# Designing a minibinder for phosphopantetheine adenylyltransferase

The target is bacterial phosphopantetheine adenylyltransferase.

Target sequence: MSKIGVFPGSFDPFTKGHEAVVRKSLGLFDKIIIAVGINSSKNYMFELEKRFEHINELFKNDDQVEVQSFQKLTVEFCKEVGASHIVRGLRDSKDFQYEKSIAHMNFDISGIDTVFFLTEQKYSAINSSIIREIHRNNGSIEPFVTKPHLLV

Starting binder sequence: GADFFFLELFLELPRNGGDFDKPDDKDFEPFFEDFWKFWREIRHDDDGREIAREFLKFWQEFDDDDDPEFFKKMFKAFKKFFRKYEEFRRR

Modelled complex:
């Protein structure tokens, strides 16, 4: 049986921290689906098409990696694509207790378990809202984002 | 009510936008234990599971990326969820 994991997020933008989580997960899964969540009530800085192109380029040589969008509960998307697990990163800025609580609820309602990967310390300060502020002010986001020119 | 004391107490704490935006894990432990009592009570009821799905959908709207207001939004989501639970209990 093929082991499929889903890595969900808005990815606005997809960061070096996100990239590291995906690459760590490839040792445990036959396929990772990077699932870009769509929320019509949110203002995204980067267009969905550009976010897709960016992620696809970063993983173009990784047959295990696929990018899809979704507009439903993550666990419902997991069932749709035949995934057994959600993949998440844990950083200093997020409370493990809330991630644990969400993972338990997801499992209780769906049977979809969650695998956590610890974010390397060098990426623990990466913050998408700060990255977007730097970009808005014409600053370079290359320290936090691989090939950021693909997002424009 | 008294069964969810830390959840209710934490949700009523005033917020300044400063130090309370980045709480320590230990500050949240009693809150999440109350949340778990709450979840265990409703998880097998179809109406309770639907309330949980609404909460999870609402949670997904706050994004998994760091947001300076993340904890404020998280507590807003938990407050909304707890209010729906109170309505559920009255049935």
């Amino acid at each position: 049986m093929s082991k499929i994991g889903v890595f969900p997020g808005s990815f606005d933008p997809f960061t070096k921290g996100h990239e590291a989580v995906v690459r760590k997960s490839l040792g445990l899964f036959d396929k990772i689906i990077i699932a870009v969540g769509i929320n019509s009530s949110k203002n995204y800085m980067f267009e969905l098409e550009k976010r897709f192109e960016h992620i696809n380029e970063l993983f173009k040589n990784d047959d295990q990696v696929e990018v899809q969008s979704f507009q439903k509960l993550t666990v419902e998307f997991c069932k749709e694509v035949g995934a057994s697990h959600i993949v998440r990163g844990l950083r200093d800025s997020k409370d493990f207790q809330y991630e644990k609580s969400i993972a338990h609820m997801n499992f209780d309602i769906s049977g979809i378990d969650t695998v956590f990967f610890l974010t390397e310390q060098k990426y623990s300060a990466i913050n998408s809202s700060i990255i977007r502020e730097i970009h808005r002010n014409n600053g370079s986001i290359e320290p936090f984002v691989t090939k950021p020119h693909l997002l424009v | 009510g008294a069964d969810f004391f830390f959840l209710e107490l934490f949700l009523e704490l005033p917020r300044n936008g400063g130090d309370f935006d980045k709480p320590d894990d230990k500050d949240f432990e009693p809150f999440f234990e109350d949340f778990w009592k709450f979840w265990r009570e409703i998880r097998h009821d179809d109406d309770g599971r639907e309330i949980a799905r609404e909460f999870l959908k609402f949670w997904q709207e706050f994004d998994d990326d760091d947001d300076p207001e993340f904890f404020k939004k998280m507590f807003k989501a938990f407050k909304k969820f707890f209010r729906k639970y109170e309505e559920f209990r009255r049935r």

All structures and changes in binding described here are computed predictions rather than measurements.

## The helical face and its edges

Binder Pro68, in helix 4, only grazes target Ser129. What does the substitution Pro68 to Tyr do?

Predicted affinity is about the same, so the starting sequence remains the working design, against which the next step is compared. The binder shifts, and Tyr68 lies against target Lys94 and Tyr98. Binder Phe70 loses its contact with that target tyrosine, so gains and losses may cancel.

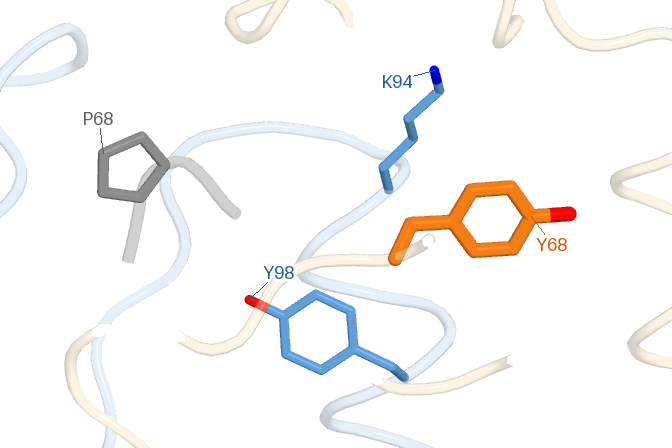
Pro68 to Tyr, with the old binder laid onto the new pose, the old side chain gray, the new one orange, and target Lys94 and Tyr98 blue. Each close-up shows one of several predicted models, with close polar atoms joined by dashes; the text goes by what most predictions agree on, which may be fewer bonds.

Binder Phe35 rests on target Met105, while binder Arg49 hydrogen-bonds to the backbone of target Asp108 and Ile109. What follows from Phe35 to Trp with Arg49 to Gln?

The predicted effect is neutral, and neither is kept. Trp35 still covers target Met105, while Gln49 makes no lasting contact. Another aromatic ring seems acceptable at position 35, and the arginine's hydrogen bonds are either dispensable here or compensated for.

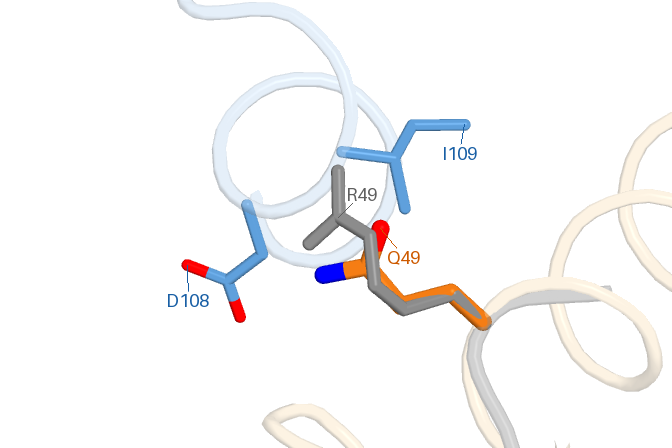
Arg49 to Gln, beside target Asp108 and Ile109.

Binder Lys57 brushes target Leu73, Glu61 lies against target Asn39, and Asp64 just reaches target Gly9 and Ser10. How do Lys57 to Arg, Glu61 to Leu and Asp64 to Gln fare together?

Predicted binding is essentially unchanged, and the working design stays. Arg57 settles against target Leu73, Leu61 keeps the contact with target Asn39, and Gln64 has no steady partner. These positions may contribute little in this design.

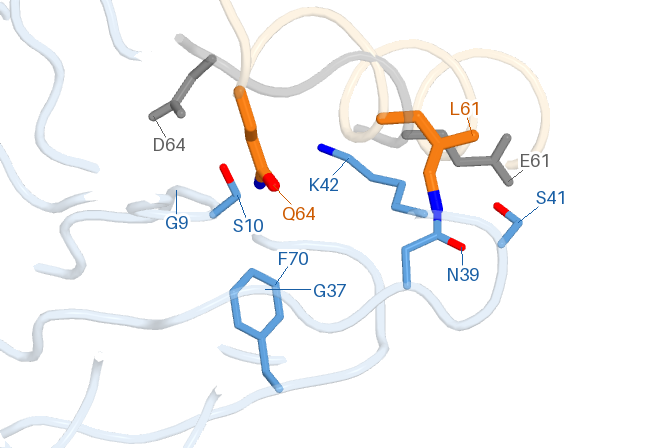
Asp64 to Gln and Glu61 to Leu, near target Gly9, Ser10 and Asn39.

Binder Phe35 covers target Met105, Arg49 bonds to the target backbone at Asp108 and Ile109, and Asp64 skims target Gly9 and Ser10. What about Phe35 to Arg, Arg49 to Gln and Asp64 to Asn?

This variant is a poorer predicted binder and is dropped. It cannot be placed reliably on the target, so its contacts are unknown. Gln49 appeared earlier in a neutral step, which casts suspicion on the charge replacing a hydrophobic ring at position 35, though Asn64 may contribute.

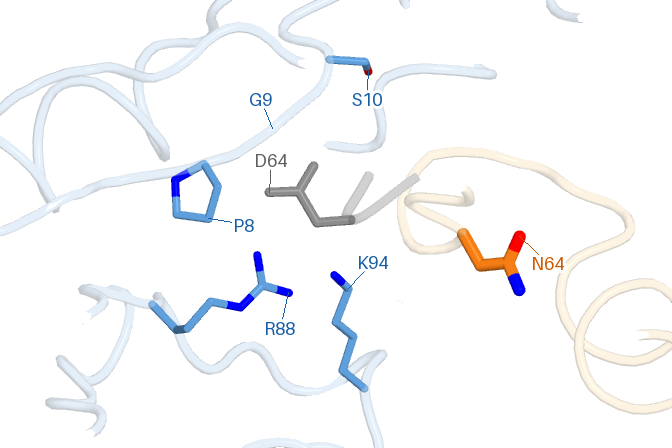
Asp64 to Asn, with the variant laid onto the earlier design's pose, near target Gly9, Ser10 and Arg88.

Binder Trp36, in helix 2, leans on target His104. What is the effect of Trp36 to His alone?

Predicted affinity is higher, and His36 enters the working design. The smaller ring still meets target His104, and binder Phe28 gains a contact with target Lys94. A less bulky, more polar residue may let helix 2 sit more comfortably.

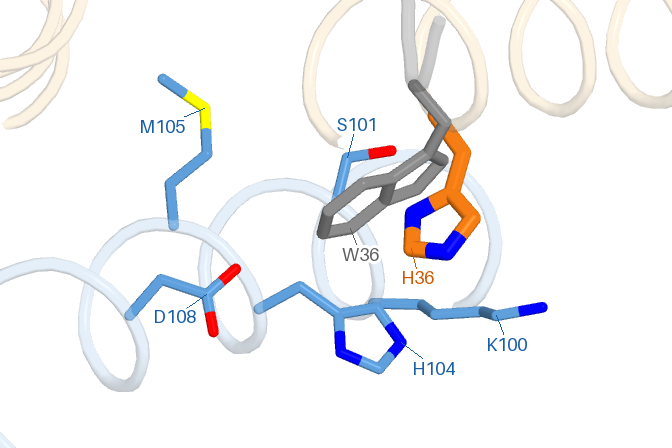
Trp36 to His, with target Ser101, His104 and Met105.

Binder His36 touches target His104, Arg49 bonds to the backbone of target Asp108 and Ile109, and Gln60 hydrogen-bonds to target Lys72 and Thr74. What comes of His36 to Asn, Arg49 to Tyr and Gln60 to Trp?

The combination is predicted to impair binding greatly and is discarded. Asn36 hydrogen-bonds to target Ser101, Tyr49 rests on target Ile109, and Trp60 reaches target Pro8, Gly9, Gly37 and Phe70. Both new rings give up hydrogen bonds to the target backbone, a plausible cost that cannot be assigned to either alone.

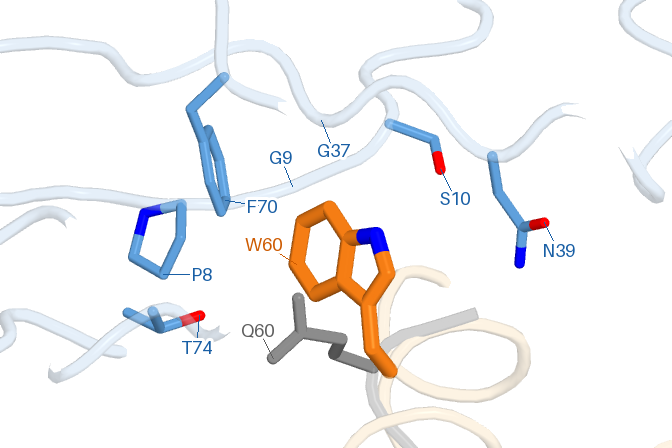
Gln60 to Trp, among target Pro8, Gly9, Gly37, Phe70 and Thr74.

With binder His36 against target His104 and binder Asp63 bonded to the backbone of target Ser10, what happens on pairing His36 to Asn with Asp63 to Gln?

The result is a better predicted binder and becomes the working design. Asn36 again bonds to target Ser101. Gln63 only grazes target Arg88, while binder Asp64 takes over the bond to target Ser10. Either substitution could supply the gain, but Asn36 now looks an unlikely cause of the previous step's loss.

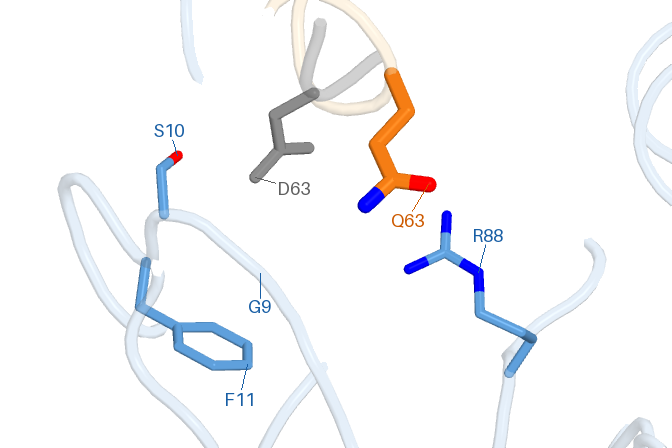
Asp63 to Gln, near target Gly9, Ser10, Phe11 and Arg88.

## The patch around target Tyr98 and Met105

Binder Phe35 sits against target Met105. How does Phe35 to Glu fare by itself?

Predicted affinity is much lower, so phenylalanine stays. Glu35 finds no stable contact, and the hydrogen bonds from binder Asn36 to target Ser101 and from binder Trp39 to target Asp108 disappear. Together with the tryptophan and arginine variants, this suggests that the target's nonpolar methionine needs a hydrophobic partner here.

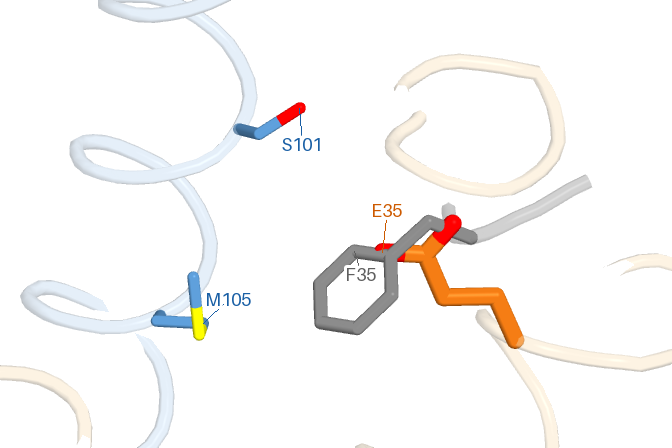
Phe35 to Glu, beside target Ser101 and Met105.

Binder Phe32 touches target Gln97 and Tyr98, and Trp59 touches target Tyr98 and Ile102. Binder Trp39 covers target Met105 and Ile109 and hydrogen-bonds to target Asp108. What do Phe32 to Leu, Trp39 to Phe and Trp59 to Leu do?

The predicted effect is strongly negative, and the step is rejected. Leu32 keeps the same partners, but Phe39 lacks the ring NH needed to bond to target Asp108, and Leu59 trades target Tyr98 for Met105. Losing the tryptophans is the likelier cause, although neither is tested alone.

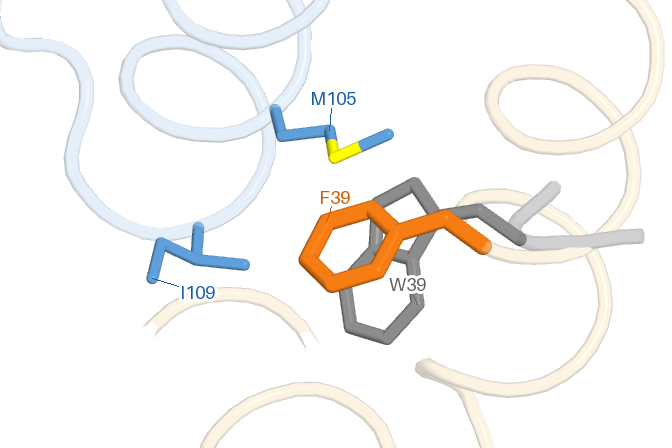
Trp39 to Phe, with the old binder laid onto the new pose, beside target Met105 and Ile109.

In binder helix 4, Pro68 has no steady partner and Phe71 lies against target Tyr98. What results from Pro68 to Lys with Phe71 to Val?

The pair is predicted to improve binding and is carried forward. Neither new residue holds a target contact. Elsewhere, binder Ala52 meets target Met105, and binder Arg49 replaces Arg53 against target Ile109. The helices may settle differently, but the local contacts do not explain the gain.

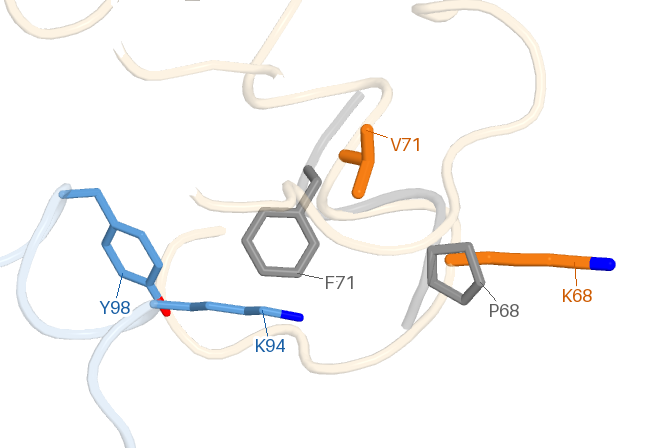
Phe71 to Val and Pro68 to Lys, with target Lys94 and Tyr98.

Binder Phe31 has no lasting target contact, Phe32 rests on target Gln97 and Tyr98, and Lys57 brushes target Leu73. How does the design respond to Phe31 to Met, Phe32 to Leu and Lys57 to Leu?

Predicted affinity is higher, and all three join the working design. Met31 makes no steady contact, Leu32 retains its partners, and Leu57 nestles against target Leu73. Binder Arg53 leaves that leucine and forms a salt bridge with target Glu76. Matching leucine with leucine and charge with opposite charge may explain the gain, though no substitution is isolated.

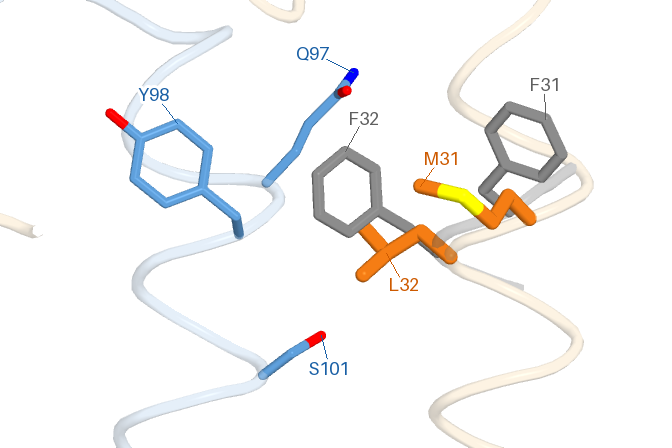
Phe32 to Leu and Phe31 to Met, near target Gln97, Tyr98 and Ser101.

## The loops and the polar rim

Binder Asp66 hydrogen-bonds to target Asn127, Ser128 and Ser129, while binder Phe70 leans on target Tyr98. What is the outcome of Asp66 to Gly with Phe70 to Ala?

This is a far poorer predicted binder, and it is set aside. The binder shifts, Gly66 makes only a backbone bond to target Arg91, and Ala70 has no steady contact. Removing the polar anchor, the aromatic packing or both probably accounts for the loss.

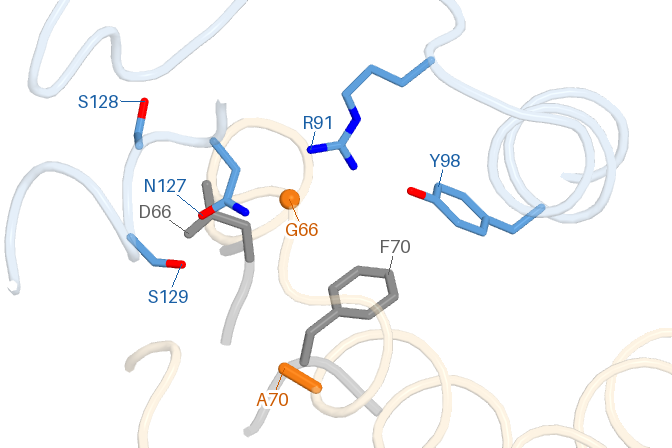
Asp66 to Gly and Phe70 to Ala, with target Arg91, Tyr98, Asn127, Ser128 and Ser129.

Binder Asp25 now has no steady partner, and binder Glu61 touches target Asn39. What do Asp25 to Glu and Glu61 to Gln bring?

The predicted effect is negative, and neither is kept. Glu25 remains unengaged, while Gln61 hydrogen-bonds to target Asn39 and, through its backbone, to target Lys42. Binder Asp66 loses its bond to target Asn127. That loss or the missing charge at position 61 could matter, but the contacts give no clear answer.

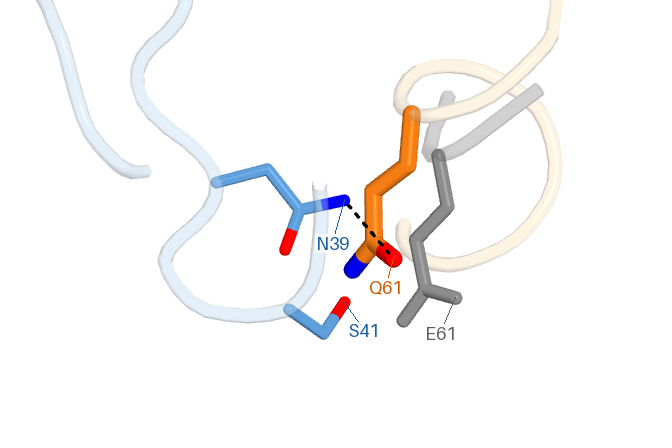
Glu61 to Gln, beside target Asn39 and Ser41.

Binder Phe28 rests on target Tyr98, Glu61 touches target Asn39, and Asp65 forms a salt bridge with target Lys42. What happens with Phe28 to Leu, Glu61 to Gln and Asp65 to Ala?

Predicted affinity is much lower, leaving the working design unchanged. Leu28 scarcely reaches target Tyr98, Ala65 loses the salt bridge, and binder Asp66 no longer bonds to target Ser129. Gln61 contacts target Asn39 and Lys42. Thinner packing and a looser acidic loop are both plausible causes.

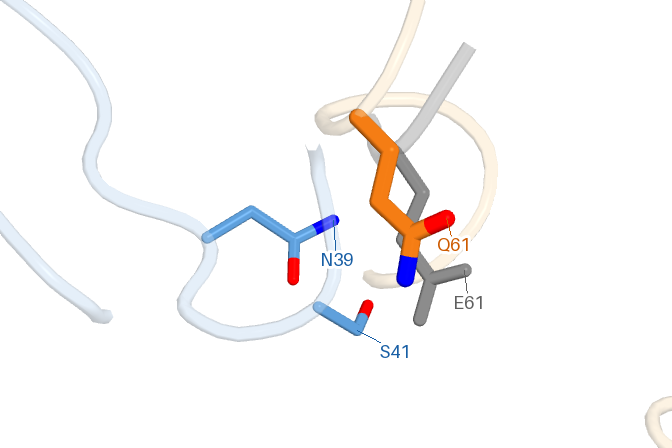
Glu61 to Gln, shown with target Asn39 and Ser41.

Binder Arg43 forms a salt bridge with target Asp108, and binder Glu61 lies against target Asn39. How does Arg43 to Leu fare alongside Glu61 to Gln?

The pair is predicted to impair binding severely and is not adopted. Gln61 bonds to target Asn39 and Lys42. Leu43 touches target Asp108 but cannot balance its charge, and binder Arg49 loses its bonds to the nearby target backbone. Disruption of this polar cluster is a likely cause, though the pairing leaves that open.

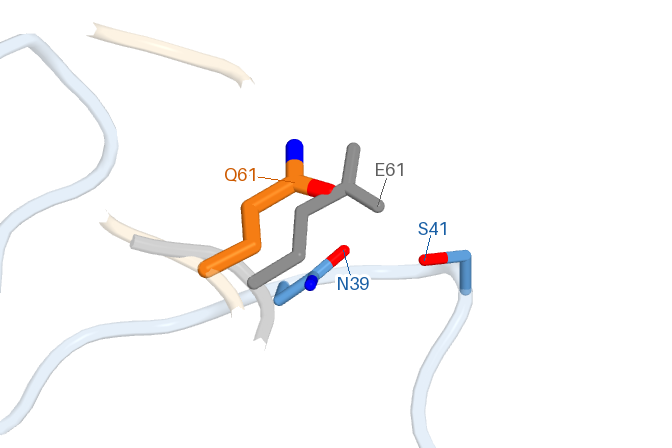
Glu61 to Gln, near target Asn39 and Ser41.

Binder Glu29 has no lasting contact, while Asp64 now touches target Gly9, bonds to the backbone of target Ser10 and forms a salt bridge with target Arg88. What follows from Glu29 to Gly with Asp64 to Asn?

The predicted effect is large and negative, so both are dropped. The binder shifts, and Asn64 stays by target Gly9 and Ser10 without the salt bridge. Gly29 has no steady partner but may destabilize helix 2. The charge at position 64 may matter more now than in the neutral step with Gln64, when there was no salt bridge to lose.

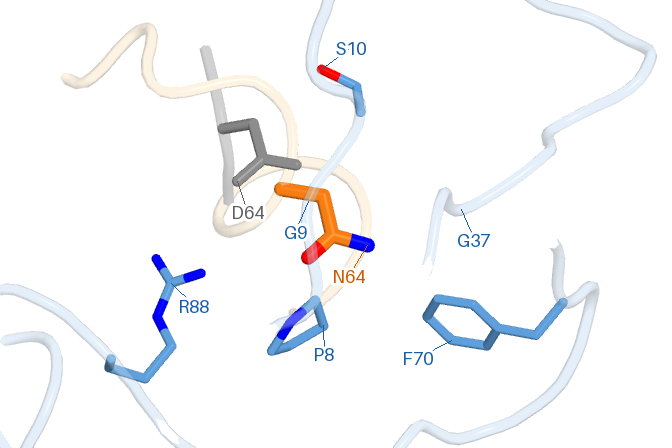
Asp64 to Asn, among target Gly9, Ser10 and Arg88.

Binder Arg43, in the loop after helix 2, pairs with target Asp108. What does Arg43 to Leu do alone?

It gives a far poorer predicted binder, and arginine stays. The binder moves, Leu43 rests on target Ile109, and binder Trp39 and Arg49 lose their hydrogen bonds to target Asp108. The salt bridge appears to hold this edge in place, and its loss could suffice to explain the earlier result for Leu43 with Gln61.

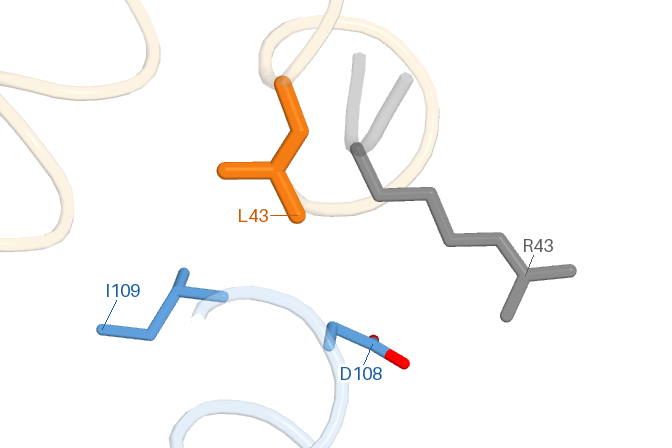
Arg43 to Leu, beside target Asp108 and Ile109.

## The whole interface

The best design overall is: GADFFFLELFLELPRNGGDFDKPDDKDFEPMLEDFNKFWREIRHDDDGREIAREFLLFWQEFQDDDDKEFVKKMFKAFKKFFRKYEEFRRR

It carries Phe31 to Met, Phe32 to Leu, Trp36 to Asn, Lys57 to Leu, Asp63 to Gln, Pro68 to Lys and Phe71 to Val. Its predicted affinity is much higher than that of the starting design, and its interface is modelled with confidence.

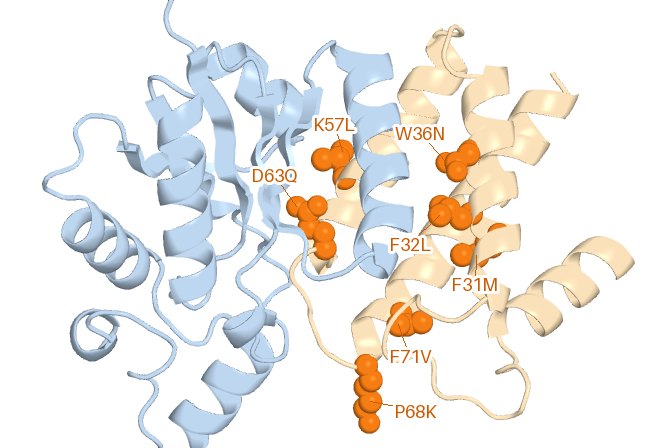
The whole final complex, with the target pale blue, the binder pale orange and the side chains that differ from the start as orange spheres.

The predictions favor a hydrophobic face over target Tyr98, Ile102, Met105 and Ile109. The binder supplies it through an aromatic ring at position 35 and tryptophans at 39 and 59, supported by Phe28, Phe55, Leu56 and Phe70. Leucine serves at binder positions 32 and 57, and position 36 does better with a smaller polar residue, histidine or asparagine, than with tryptophan.

Around that face, the predictions favor matched polar partners, most clearly binder Arg43 opposite target Asp108. Combined substitutions also support keeping binder Gln60 for target Lys72 and Thr74, along with an acidic loop in which binder Asp64, Asp65 and Asp66 meet target Arg88, Lys42 and Ser129, respectively.

They disfavor a charge at binder position 35 and leucine at 43. With less certainty about the individual residues, they also argue against shrinking the binder's Trp39 and Trp59, putting a bulky ring at 60 or glutamine at 61, and neutralizing loop aspartates that form salt bridges or several hydrogen bonds.